# An antibody Fv against a DnaJ domain

The target is a DnaJ domain-containing protein from Nitrospinaceae.

Target sequence: MIKTPYHVLELSPQASNDDIKKAYRKMASQYHPDRVNGEDEKTIAEAHSKFLEIQSAYQELGELRQF

Starting heavy (HC) and light (LC) chains, each numbered sequentially: VH: EVQLVQSGAEVKKPGSSVKVSCKASGYRFEYYRTNWVRQAPGQGLEWMGEIFAVLDKTFYAQKFQGRVTITADKSTSTAYMELSSLRSEDTAVYYCARLRGPGVDGYAMDYWGQGTTVTVSS VL: DIQMTQSPSSLSASVGDRVTITCRISENVSDDLAWYQQKPGKAPKLLIYAADNLEDGVPSRFSGSGSGTDFTLTISSLQPEDFATYYCQHNDFFSSTFGQGTKLEIK

Every structure and binding effect we discuss comes from computation, not experiment.

## The heavy-chain loops

We begin with glutamate in place of HC Gly103, which ranks about level with the starting design. Glycine only grazes target Arg25 and Ser29; the glutamate residue rests against Ser29 and His32 and makes a backbone hydrogen bond to Ser29. The added contact brings no clear benefit, so glycine stays.

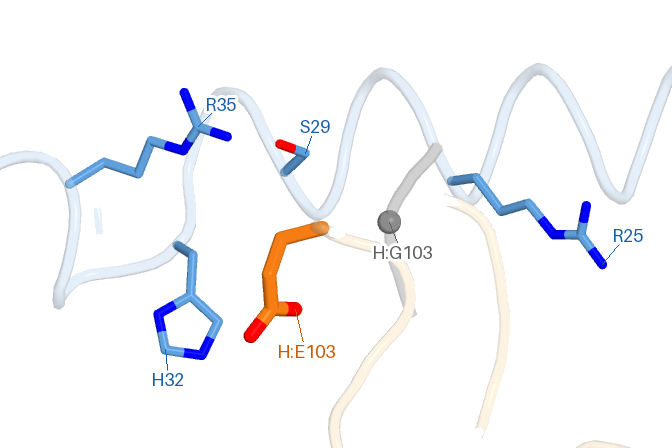
Glutamate (orange) in place of HC Gly103 (gray), near target Arg25, Ser29, His32 and Arg35 (blue). Throughout, dashed lines are the polar contacts of just the one model drawn; only those that persist from model to model count as bonds in the text.

Next come phenylalanine in place of HC Val54, tyrosine in place of HC Pro102 and threonine in place of LC Phe94. This candidate ranks lower. The originals touch target Leu52, the Tyr24 region and the Gln59 region, respectively. The candidate has no reliable pose, so we cannot apportion blame.

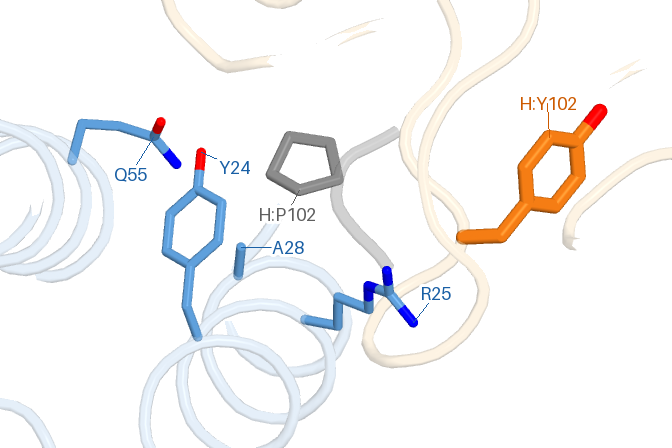
Tyrosine in place of HC Pro102, overlaid on the earlier pose, with target Tyr24, Arg25 and Ala28.

Isoleucines in place of HC Glu30 and HC Val54 are predicted to boost binding. Valine reaches only target Leu52, while the longer HC Ile54 also meets His48 and Phe51, plausibly filling a hydrophobic patch. HC Ile30 brushes His48, where glutamate had no lasting contact. Either could be responsible, and both enter the parent sequence, our best so far.

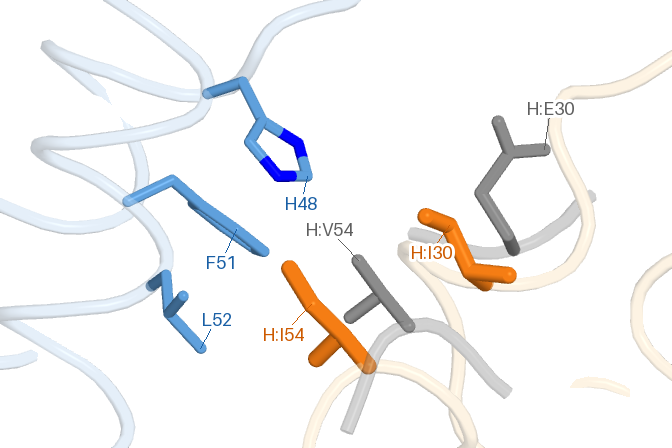
Isoleucines in place of HC Glu30 and Val54, beside target His48, Phe51 and Leu52.

## CDR-L3 and the target's Pro33–Asp34 loop

With tryptophan in place of LC Phe94, the candidate ranks higher. Both rings lie against target Gly62 and Phe67, but tryptophan trades Glu63 for Gln59 and hydrogen-bonds to the Phe67 backbone. Its indole NH, which phenylalanine lacks, may explain the gain. We keep it.

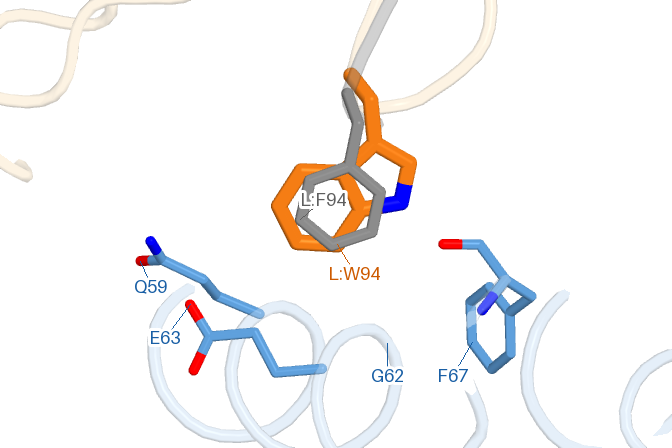
Tryptophan in place of LC Phe94, with target Gln59, Gly62, Glu63 and Phe67.

Now take lysine in place of HC Arg28, isoleucine in place of HC Tyr32 and threonine in place of LC Phe93. The result ranks far lower, with no dependable pose. In the parent sequence, both HC residues bond to target Asp34, and LC Phe93 nestles against Tyr24, Tyr58 and Gln59. Removing both aromatic rings may cost too much.

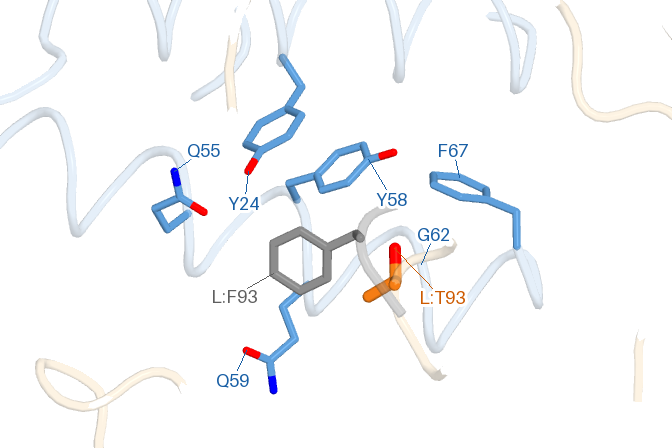
Threonine in place of LC Phe93, near target Tyr24, Tyr58 and Gln59.

Threonine in place of HC Arg28, alone, is predicted to boost binding. Arginine offers a salt bridge to target Asp34, plus packing and a backbone hydrogen bond at Pro33; threonine merely skims Asp34. The contacts do not explain the gain, though exposed salt bridges often repay little of their desolvation cost. Threonine carries forward.

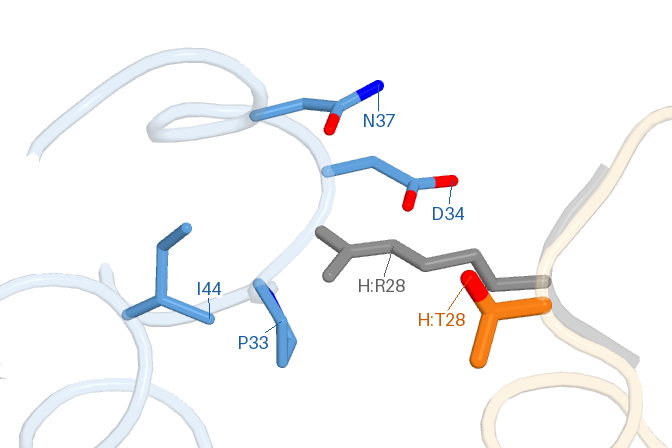
Threonine in place of HC Arg28, beside target Pro33, Asp34 and Asn37.

## Around the target's Tyr24 and Gln55 helices

Serine in place of HC Leu55, leucine in place of HC Phe59 and histidine in place of HC Pro102 together rank far lower. Leu55 normally covers target Gln55 and Ser56, Pro102 meets target Tyr24, and HC Phe59 makes no consistent contact. Lost packing or altered loop shape could matter, but no credible pose emerges to tell us.

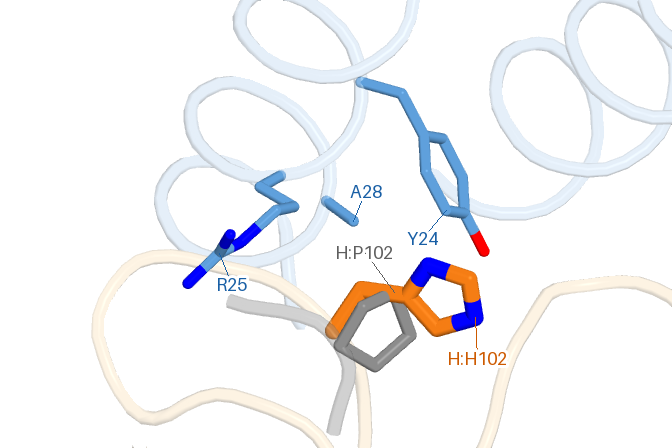
Histidine in place of HC Pro102, overlaid on the earlier pose, near target Tyr24, Arg25 and Ala28.

Aspartate in place of HC Val104, histidine in place of LC Phe93 and tyrosine in place of LC Trp94 leave the ranking essentially unchanged. Aspartate, like valine, hardly reaches target Arg25 and Ser29. LC His93 hydrogen-bonds to target Tyr58, and HC Lys57 gains a salt bridge to target Glu63, but LC Tyr94 loses tryptophan's close packing. These effects may cancel, and the parent sequence stands.

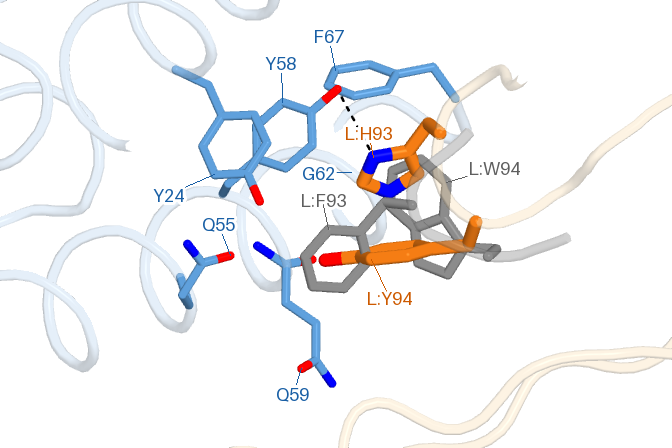
Histidine and tyrosine in place of LC Phe93 and Trp94, near target Tyr58, Gln59 and Phe67.

By itself, tyrosine in place of HC Pro102 is predicted to diminish binding. Either residue leans on target Tyr24, so the larger ring gains no new partner. Perhaps this version of the loop benefits from proline's rigidity, which we retain.

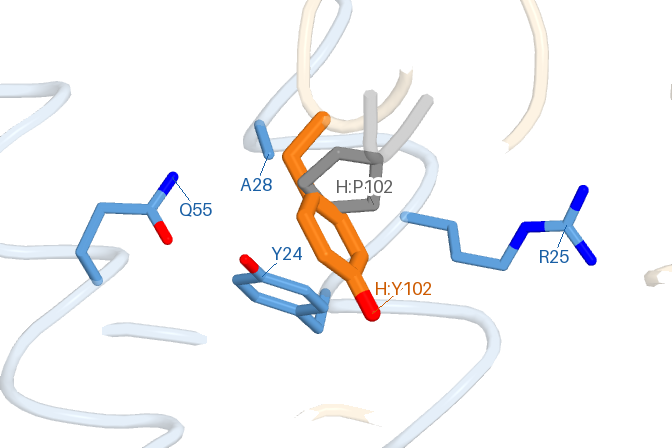
Tyrosine in place of HC Pro102, with target Tyr24, Arg25, Ala28 and Gln55.

Consider glutamate in place of HC Val104, histidine in place of LC Phe93 and proline in place of LC Trp94. This candidate ranks higher. Both LC positions give up their steady contacts around target Tyr58, and the glutamate only brushes target Lys26. Elsewhere, however, HC Arg33 hydrogen-bonds to target Tyr24, HC Leu55 reaches Gln59, and HC Lys57 pairs with Glu63. The benefit may come from a shifted fit that favors the heavy chain. All three replacements stay.

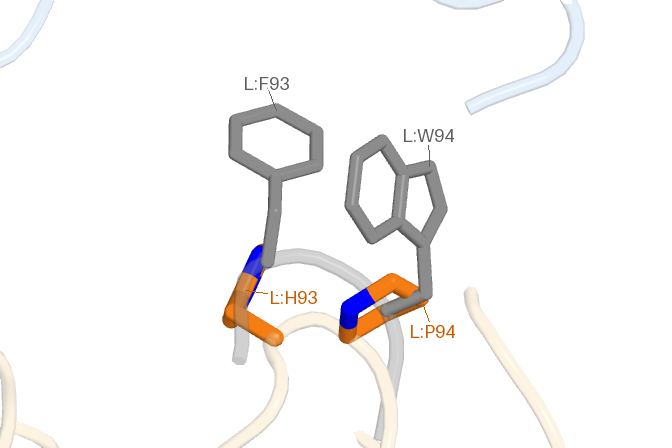
Histidine and proline in place of LC Phe93 and Trp94, with the old binder overlaid on the new pose and no target residue close enough to draw.

## CDR-H1 and its neighbors

Asparagine in place of HC Thr28, lysine in place of HC Arg33 and arginine in place of HC Leu55 are predicted to diminish binding sharply. Threonine hardly touches the target, but Arg33 bonds to target Tyr24 and Leu55 lies across Gln55 and Gln59. Lysine keeps the charge without arginine's reach or geometry, though with no trustworthy pose that explanation is tentative.

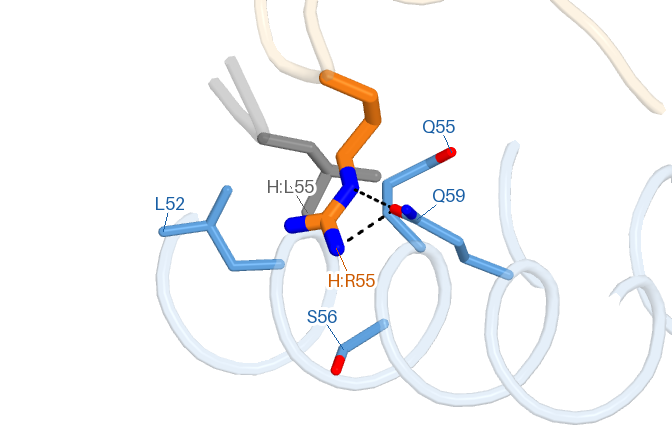
Arginine in place of HC Leu55, near target Leu52, Gln55, Ser56 and Gln59.

A candidate with threonine in place of HC Ile30, leucine in place of HC Tyr32 and tyrosine in place of HC Gly103 ranks far lower, and its pose is uncertain. Ile30 and Gly103 make only glancing contacts. HC Tyr32, though, packs against target His32 and hydrogen-bonds to Asp34, a bond leucine's side chain cannot make. Bulk at HC position 103 may also interfere.

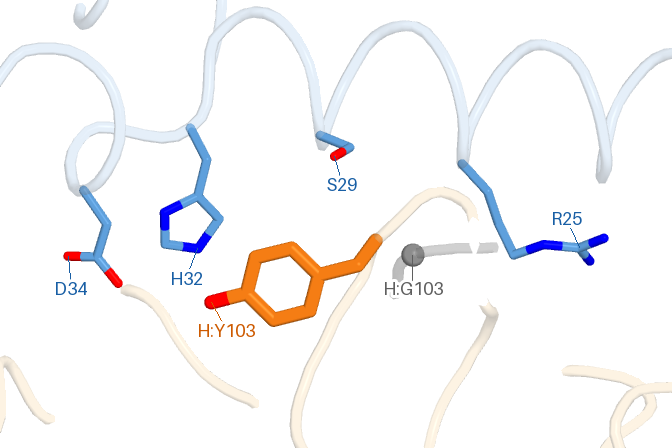
Tyrosine in place of HC Gly103, near target Arg25, Ser29, His32 and Asp34.

What about asparagine in place of HC Arg33, tyrosine in place of HC Pro102 and isoleucine in place of HC Tyr107? They are predicted to diminish binding greatly, leaving no convincing pose. All three originals meet target Tyr24, through a hydrogen bond, packing and a light touch, respectively. Disturbing them together may undo that site.

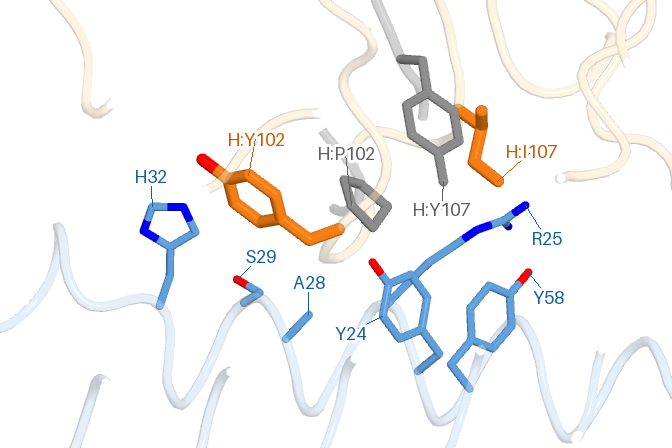
Tyrosine and isoleucine in place of HC Pro102 and Tyr107, near target Tyr24, Arg25 and Ala28.

## CDR-H3 and the target's Arg25

Isoleucine in place of HC Gly101, tyrosine in place of HC Pro102 and glutamate in place of LC Asp32 rank higher together. Where glycine had no stable contact, Ile101 packs against target Tyr24 and Arg25, taking over from proline, while HC Tyr102 has no steady partner. LC Glu32 preserves the salt bridge to Arg25, and HC Glu104 settles against target Lys26. Tyrosine alone ranked lower earlier, so its effect seems to depend on context. All three join the parent sequence.

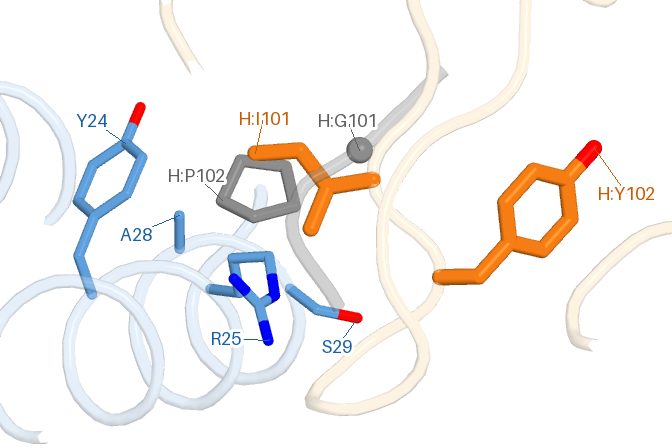
Isoleucine and tyrosine in place of HC Gly101 and Pro102, with the old binder overlaid on the new pose, near target Tyr24 and Arg25.

Isoleucine in place of HC Gly103 ranks lower. It turns a faint contact with target Ser29 into packing, but neighboring HC Glu104 loses its backbone hydrogen bond to target Arg25 and its contact with Lys26. Since glutamate was tolerated here earlier, the trouble may be branching or hydrophobic bulk in this loop.

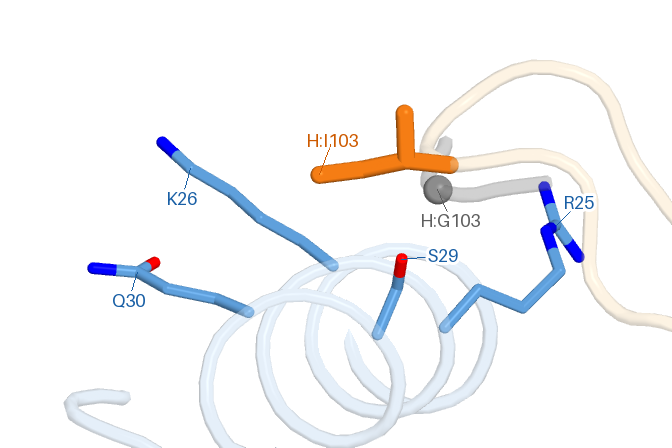
Isoleucine in place of HC Gly103, beside target Arg25, Lys26, Ser29 and Gln30.

With asparagine in place of HC Tyr32, tyrosine in place of HC Ile101 and serine in place of HC Gly103, the candidate ranks far lower. Asparagine scarcely reaches target His32 and Asp34, while HC Tyr101 keeps isoleucine's partners. Serine adds a backbone hydrogen bond to target Ser29, but HC Glu104 loses its bond to Arg25 and HC Ile54 leaves target Phe51. These losses plausibly outweigh the gains, and we keep the parent sequence.

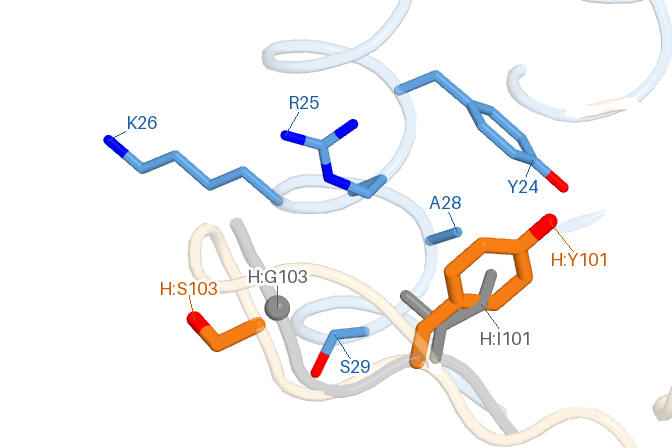
Tyrosine and serine in place of HC Ile101 and Gly103, near target Tyr24, Arg25 and Ser29.

## The whole interface

The best design carries HC Thr28, Ile30, Ile54, Ile101, Tyr102 and Glu104, with LC Glu32, His93 and Pro94. It ranks far higher than the start, and its predicted interface is confident.

Final sequences: VH: EVQLVQSGAEVKKPGSSVKVSCKASGYTFIYYRTNWVRQAPGQGLEWMGEIFAILDKTFYAQKFQGRVTITADKSTSTAYMELSSLRSEDTAVYYCARLRIYGEDGYAMDYWGQGTTVTVSS VL: DIQMTQSPSSLSASVGDRVTITCRISENVSDELAWYQQKPGKAPKLLIYAADNLEDGVPSRFSGSGSGTDFTLTISSLQPEDFATYYCQHNDHPSSTFGQGTKLEIK

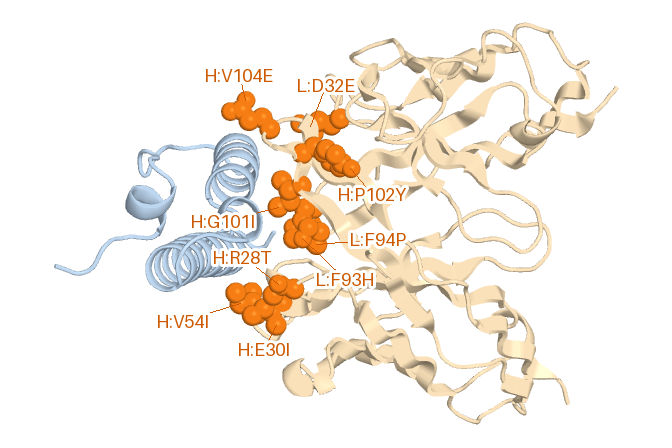
The final complex, with the target pale blue, the binder pale orange and side chains that differ from the start as orange spheres.

So what does this target want? The predictions favor aromatic and aliphatic packing at HC Tyr31, Phe52, Ile54 and Leu55, covering the target surface from His48 to Gln59. At the target's His32–Asp34 loop, they favor HC Tyr32's ring and hydroxyl, with threonine preferred over arginine at HC position 28.

Target Tyr24 and Arg25 suit hydrophobic HC Ile101 alongside a hydrogen bond from HC Arg33. Complementary charges surround this core: LC Glu32 with target Arg25, LC Asp92 with Lys21, HC Glu104 near Lys22 and Lys26, and HC Lys57 with Glu63. LC His93 now hydrogen-bonds to target Lys21 and Tyr58.

The predictions discourage isoleucine at HC position 103 and tyrosine alone at 102. They also caution against replacing HC Tyr32, Arg33 or Leu55, although those positions changed only in combination with others.